Interviewer: The site on our target, a Tyr recombinase domain-containing protein, mixes greasy helical side chains with charged and polar ones. How can a nanobody cover the first kind without burying the others unpartnered?

The target sequence is: MSRITKDELVLFISDLEKYEDIALLLCTFLGITREELSTLTVNSVLKDDLFLYDRDKTRVFNYNDTSEHQLLRSLLARMNEEEIRNISRNMDERFVRLGELINMKNMTFDYIRASGKEAGTF

The starting nanobody is: EVQLVESGGGLVQAGGSLRLFCAASGFTRNRRSMAWLRQAPGKRREWVALILGNGFIIYADSVKDRFTISRDNAKNTVSLQMNSLKPEDTAIYFCARYRRPKYKLWGQGTQVTVSS

Backbone model:
């Protein structure tokens, strides 16, 4: 099974209208975990980085100069609290629907995260 | 059937400028998103500039502040103004639109060559 490339992902997300869906795909491709996504709030979004919480662990996601990091930074800075909390809402169902848009029967969180890892984003 | 046609490429000296155009022909839906990509010989295709479906514009870091994407809805065209060109900008430039449910639309490309 071939992975989605960075270029293919960027073209796909450019055609989406909801910031929440774009952010879900980007965060997943960049190696942010299900738990980190589920705890994301507007207070997680700092000027130059993203504060992530995974149960009792914390980390700082530092934006680098790559286009996918800068796209995520710009996107999160535009989102309100409700939109940020919605990034993880019903994510598995949303991955199925997003996969249907590109005729991909098995688009999942794991598929997108593995694609990001293969692309060297984390 | 929608086709995308790129134009405006050519040979230019480093430091110069070019303006690329992307025109849609045939039957079209009113879509707002558009991307410019480029591919240099022996390299992977990379994105250059995006207009997102909601109108937000994002540039690749390598072209930020030198390239400007703009849209003319009356003419159904998108253009890419490229300033301060460098030899590493040499590539075939493509415009693209992600068409639901399953197609990507690619043009034939237009060659840009930047000499030193």
């Amino acid at each position: 099974m071939s992975r989605i490339t960075k270029d293919e992902l960027v073209l796909f997300i450019s055609d989406l209208e909801k910031y929440e869906d774009i952010a879900l795909l980007l965060c997943t491709f960049l190696g942010i975990t299900r738990e980190e996504l589920s705890t994301l709030t507007v207070n997680s979004v700092l000027k130059d980085d993203l504060f992530l919480y995974d149960r009792d662990k914390t980390r700082v996601f530092n934006y680098n100069d790559t286009s996918e990091h800068q796209l995520l930074r710009s996107l999160l800075a535009r989102m309100n609290e409700e939109e940020i909390r919605n990034i993880s809402r019903n994510m598995d169902e949303r991955f199925v629907r997003l996969g249907e848009l590109i005729n991909m029967k098995n688009m999942t969180f794991d598929y997108i995260r593995a694609s990001g890892k293969e692309a060297g984003t984390f | 059937e929608v086709q995308l046609v790129e134009s405006g490429g050519g040979l230019v000296q480093a430091g110069g400028s070019l303006r690329l155009f992307c025109a849609a022909s045939g039957f079209t839906r009113n879509r707002r998103s558009m991307a410019w990509l480029r591919q240099a010989p022996g390299k992977r295709r990379e994105w250059v500039a995006l207009i997102l479906g909601n109108g937000f514009i994002i540039y690749a870091d390598s072209v930020k502040d030198r390239f400007t994407i703009s849209r003319d809805n009356a003419k159904n065209t998108v253009s890419l103004q490229m300033n301060s060109l460098k030899p590493e900008d040499t590539a075939i430039y493509f415009c693209a639109r992600y068409r639901r449910p399953k197609y990507k639309l690619w043009g034939q490309g237009t060659q840009v060559t930047v000499s030193s």

Designer: All structures and binding outcomes here are computer predictions, not measurements. Numbering runs sequentially along each chain, not by an antibody scheme, and mutations are always in the binder.

Interviewer: Characterise the effect of S33H in CDR1 with N54Y and F56Q in CDR2.

Designer: The starting design has no reliable pose, so the original contacts are unknown. The effect is unfavourable: predicted binding suffers. The variant cannot be placed reliably either, leaving the cause unclear.

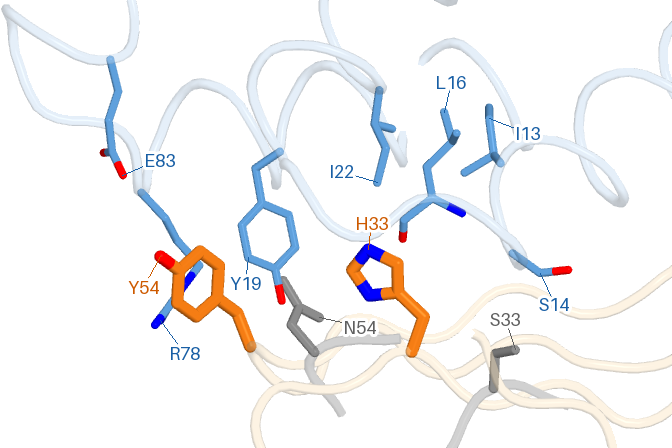
S33H and N54Y near target S14, Y19 and R78, with old side chains gray, new ones orange and target residues blue. Each close-up shows one of several predicted models, with close polar atoms joined by dashes; a bond that most other predictions lack is treated as absent in the text.

Interviewer: Does N54L alone render the starting design less effective?

Designer: No, it is predicted to be more effective, and becomes the best design so far. A credible pose emerges, with the leucine against target E17 and Y19. It probably covers the tyrosine ring and the glutamate's carbon stem better than polar asparagine could.

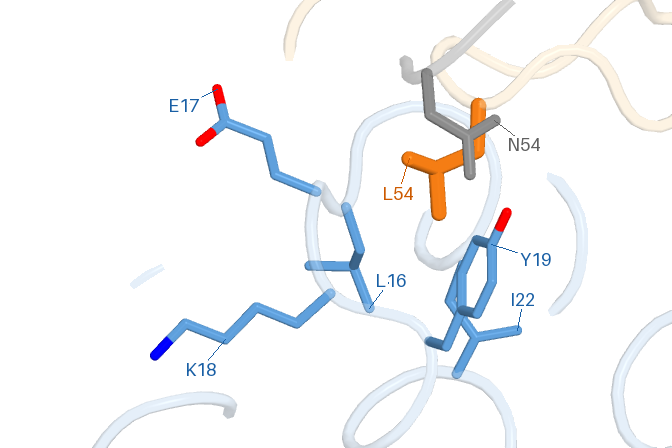
N54L beside target E17, K18 and Y19.

Interviewer: Briefly, what do F56W, I58L and R99E do to binding?

Designer: In CDR2, F56 lies against target Y19, L71, S74, L75 and R78, and I58 against target V10, S67 and L71. R99 in CDR3 grazes target D15. Together the mutations impair predicted binding. The pose becomes uncertain, and no single mutation can be blamed.

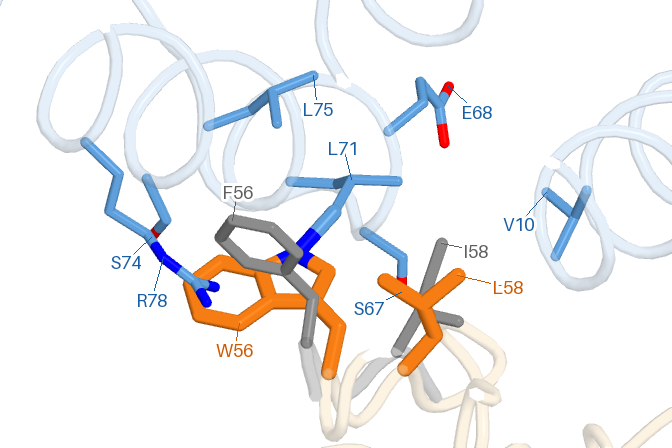
F56W and I58L among target V10, L71, L75 and R78.

Interviewer: How would you characterise G53K in CDR2?

Designer: The glycine makes a backbone-to-backbone hydrogen bond with target S14. The mutation is very favourable: predicted binding improves greatly, and it is carried forward. Lysine keeps that bond, rests against target D15 and E17, and forms a salt bridge with E17. A positive charge seems well suited to this acidic patch.

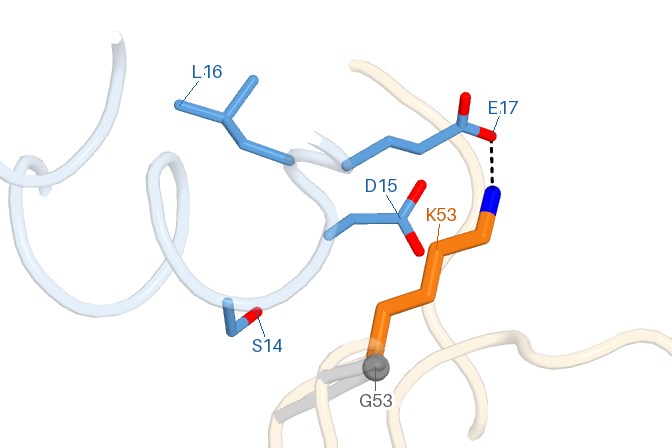
G53K beside target S14, D15 and E17.

Interviewer: Does F56I make the binder less effective?

Designer: The ring spans the target patch from Y19 to L71, L75 and R78. Yes, the variant is predicted to be less effective. Isoleucine reaches only R78, and new contacts from binder S33 and W47 apparently cannot replace the lost hydrophobic coverage.

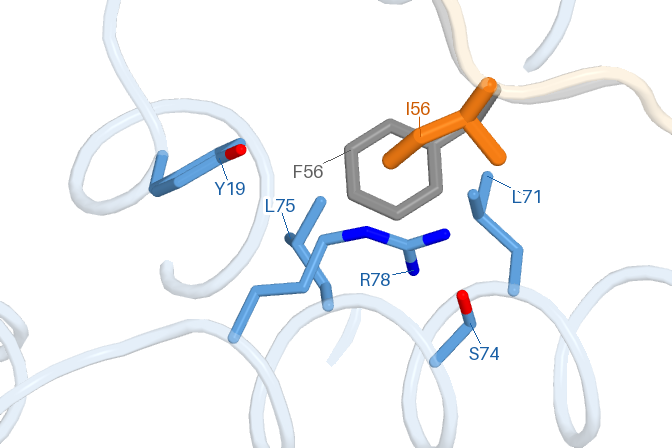
F56I facing target Y19, L71, L75 and R78.

Interviewer: In short, Y98I in CDR3 and binding?

Designer: The tyrosine leans on target D15. Essentially no effect is predicted, so Y98 stays. Isoleucine only brushes target L11, S14 and D15, while binder L54 gains target K18 and binder R100 gains D15. The ring appears dispensable.

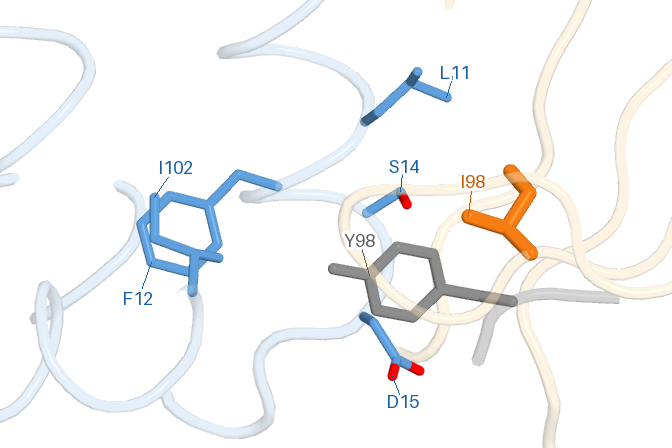
Y98I near target L11, S14 and D15.

Interviewer: Characterise the effect of L54F.

Designer: The leucine sits against target E17 and Y19. Very unfavourable: modelled binding suffers badly. Phenylalanine keeps both and adds target I22, but binder K53 loses its backbone bond to target S14 and its packing against D15. The larger ring may push the loop out of position.

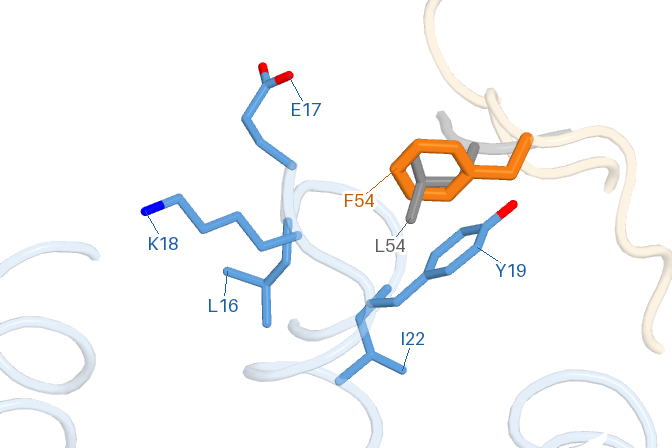
L54F beside target E17, Y19 and I22.

Interviewer: Does L52V in CDR2 leave the binder less effective?

Designer: L52 touches target S14 and L71. Yes, far less effective in the prediction. Valine retains only S14, and binder W47 loses target L11. The shorter side chain probably cannot bridge the two helices.

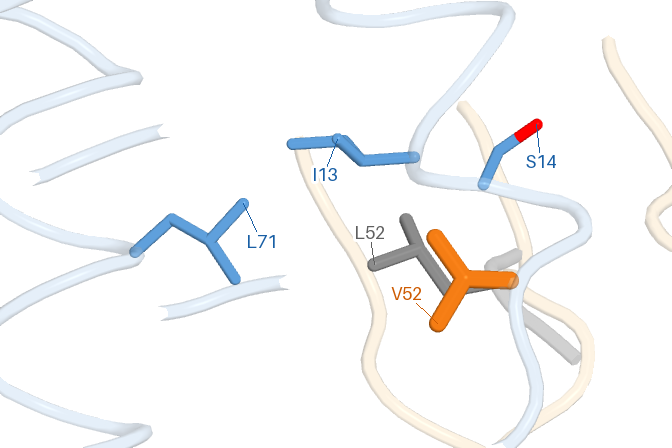
L52V near target I13, S14 and L71.

Interviewer: Briefly, F56P and binding?

Designer: This removes the ring covering target Y19, L71, S74, L75 and R78. It severely impairs predicted binding. Proline meets only R78, presumably leaving the greasy patch uncovered.

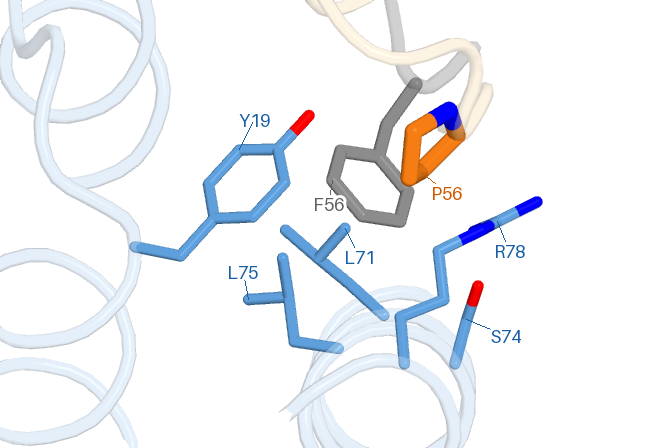
F56P facing target Y19, L75 and R78.

Interviewer: What is the effect of L52E, L54V and F56Y together?

Designer: The original residues cover target S14, E17, Y19 and the helix bearing L71. Strongly unfavourable: predicted binding falls sharply. No dependable pose remains. A charge beside target L71 is a plausible cause, but this variant cannot separate the mutations.

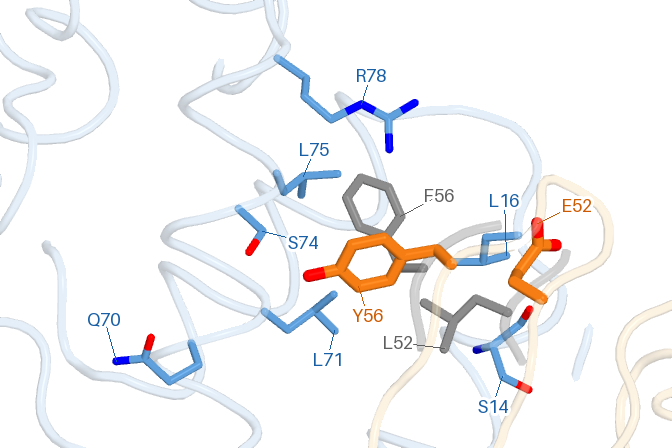
F56Y and L52E laid onto the earlier design's pose, near target S14, L71 and R78.

Interviewer: Do L52F, F56P and Y98T render the binder less effective?

Designer: L52 touches target S14 and L71, F56 the patch around target L75, and Y98 target D15. No, it is predicted to be about equally effective, and the best design so far stands. F52 adds target I13 and I22, P56 touches target Y19 and R78, and T98 hydrogen-bonds to D15. Since F56P alone is so costly, its companions seem to compensate, perhaps through the new ring's wider reach.

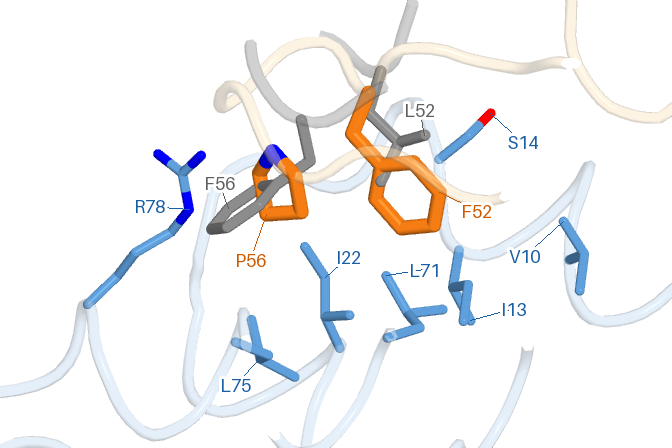
F56P and L52F among target I13, I22, L71 and R78.

Interviewer: In brief, what about R32K, I58W and P101W, one in each CDR?

Designer: R32 skims target D15, I58 contacts target V10 and L71, and P101 rests on target I102. The combination greatly impairs computed binding. K32 has no lasting contact, W101 adds target F12, and W58 spreads onto target residues including K6, I13 and L26. Meanwhile binder L52 loses L71, and binder W47 and L50 lose target L11. The added bulk may displace existing packing, though no mutation is isolated.

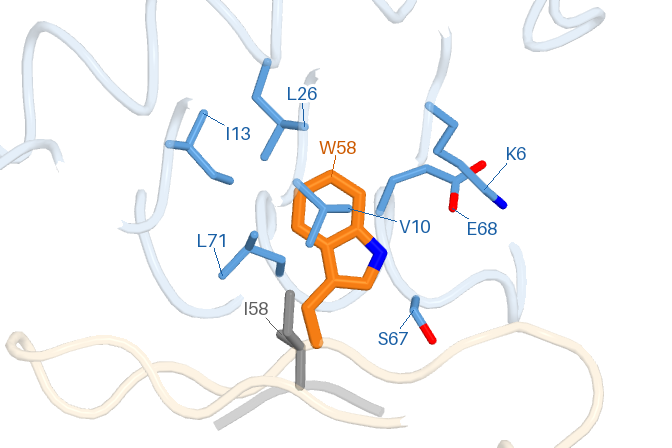
I58W among target K6, V10, L26 and L71.

Interviewer: Characterise the effect of F56S.

Designer: Again the starting point is the ring against target Y19, L71, S74, L75 and R78. Very unfavourable: predicted binding suffers heavily. Serine hydrogen-bonds to R78, while binder L50 and P101 lose target L11 and I102 respectively. A polar bond seems a poor exchange for hydrophobic burial.

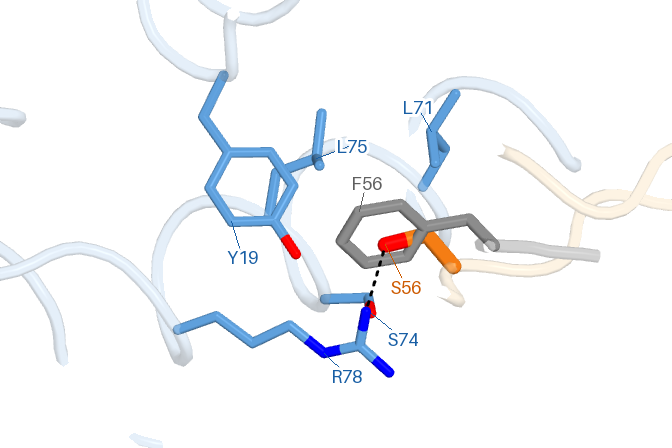
F56S facing target Y19, L71 and R78.

Interviewer: Does L52E by itself make the binder less effective?

Designer: The leucine bridges target S14 and L71. Yes, it is expected to be far less effective. The binder no longer has a trustworthy pose, probably because glutamate would have to shed water in a largely nonpolar spot. This could suffice to explain the earlier combination containing L52E.

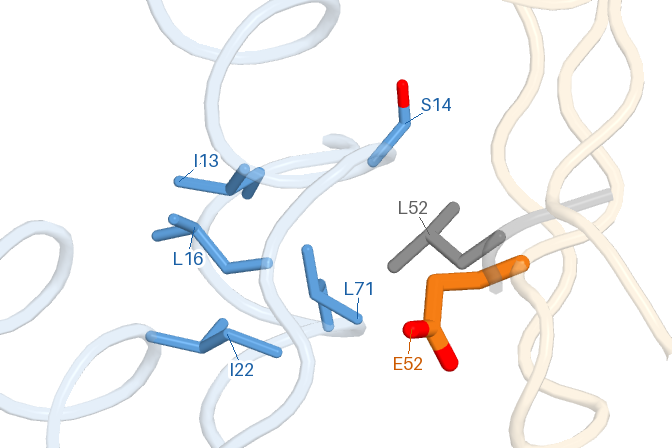
L52E near target I13, I22 and L71.

Interviewer: Briefly, F56L with Y98V and Y103F in CDR3?

Designer: F56 covers its usual patch, Y98 meets target D15, and Y103 touches target L11 and hydrogen-bonds to S14. No real effect on binding is predicted, so none is kept. L56 holds target L71, S74, L75 and R78, V98 makes only glancing contacts, and F103 keeps L11 without the hydrogen bond. Leucine, branching farther from the backbone than isoleucine, may better mimic the ring's reach.

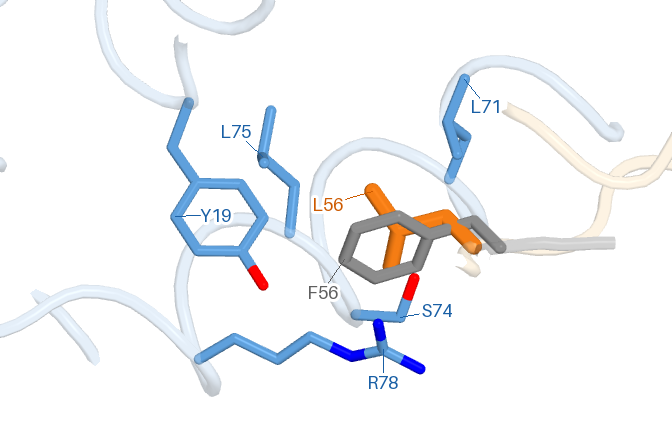
F56L facing target L71, S74, L75 and R78.

Interviewer: How would you characterise L52F, Y98I and P101Y together?

Designer: L52 contacts target S14 and L71, Y98 target D15, and P101 only target I102. Highly favourable: predicted binding improves greatly, making this the best design so far. F52 adds target I13 and I22, and I98 lies against target L11 and D15. Y101 nestles among target F12, D15, L16, L101 and I102, its backbone hydrogen-bonding to D15, which also gains a salt bridge from binder K53. Fuller hydrophobic coverage and better pairing of that aspartate probably help, but the credit belongs to the set.

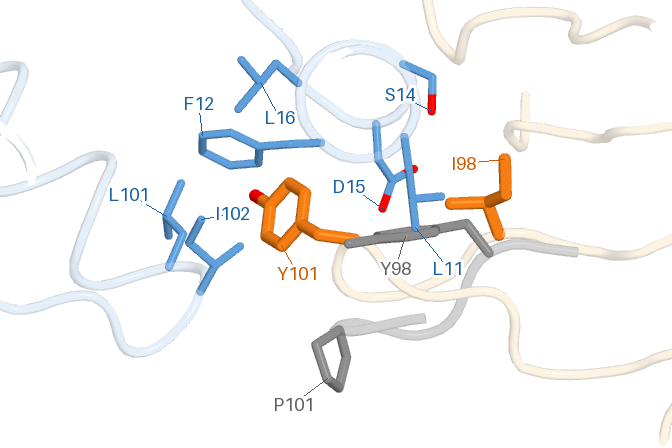
P101Y and Y98I near target L11, F12, D15 and I102, with the old binder laid onto the new pose.

Interviewer: Does reverting with F52L, alongside Y59L in CDR2 and K102M in CDR3, render the binder less effective?

Designer: F52 touches target I13, S14, I22 and L71, Y59's backbone bonds to target S67, and K102 grazes target L11. No, predicted binding is about equal, and nothing is carried forward. L52 gives up I13 and I22, while L59 and M102 behave like their predecessors. With Y98I neutral alone, this suggests P101Y drives the previous gain, though no variant isolates it.

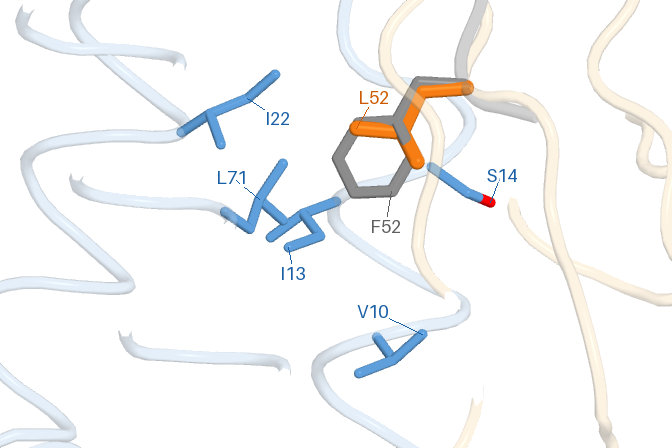
F52L near target I13, S14, I22 and L71.

Interviewer: Briefly, Y59L alone and binding?

Designer: Y59 engages target S67 through its backbone. No appreciable effect is predicted, so tyrosine stays. Leucine preserves the hydrogen bond, which presumably depends little on the side chain.

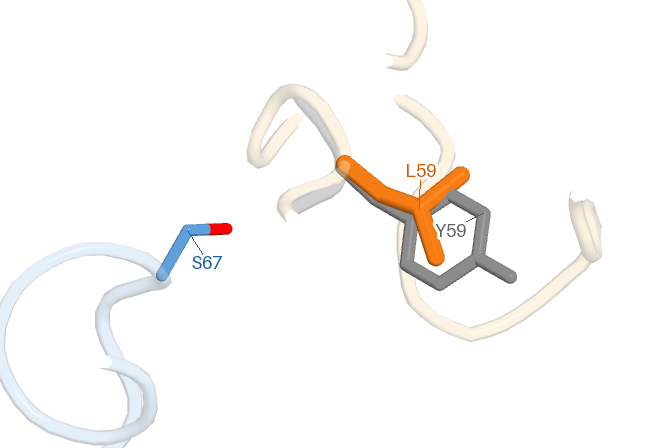
Y59L beside target S67.

Interviewer: Which design is best overall?

Designer: The one carrying L52F, G53K, N54L, Y98I and P101Y. It has a confidently modelled interface and is predicted to bind far better than the start.

Its sequence is: EVQLVESGGGLVQAGGSLRLFCAASGFTRNRRSMAWLRQAPGKRREWVALIFKLGFIIYADSVKDRFTISRDNAKNTVSLQMNSLKPEDTAIYFCARIRRYKYKLWGQGTQVTVSS

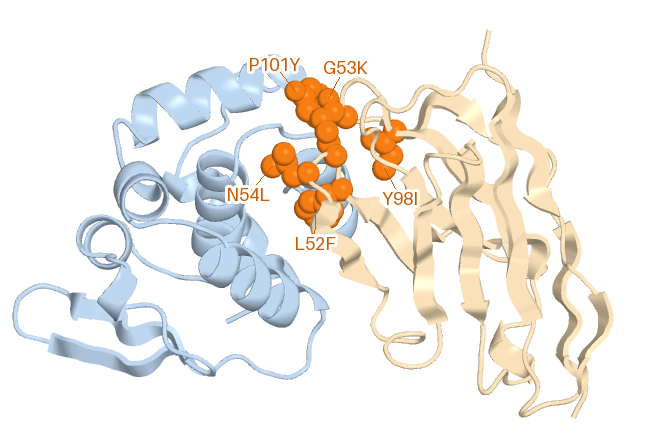
The whole final complex, with the target pale blue, the binder pale orange and side chains that differ from the start as orange spheres.

Interviewer: So what does this target want from a binder?

Designer: The predictions favour a closely fitted, hydrophobic CDR2 with a well-placed positive charge. That means leucine or phenylalanine at 52 to reach target L71, lysine at 53 for target D15 and E17, and leucine at 54 against target Y19. Position 56 suits phenylalanine, or possibly leucine, over target L71 and L75, with isoleucine retained at 58 beside target V10.

In CDR3, they appear to favour tyrosine at 101 against target F12, L16 and I102, while 98 is tolerant. Binder S33, W47, D61 and K64 supply polar contacts to target D15, D7, S67 and D65 respectively, though their individual worth is untested.

They disfavour valine or glutamate at 52, phenylalanine at 54, and short-reaching side chains at 56 unless other mutations compensate. Extra bulk seems best avoided wherever it costs neighbouring residues their hold on the target's S14 backbone or L71.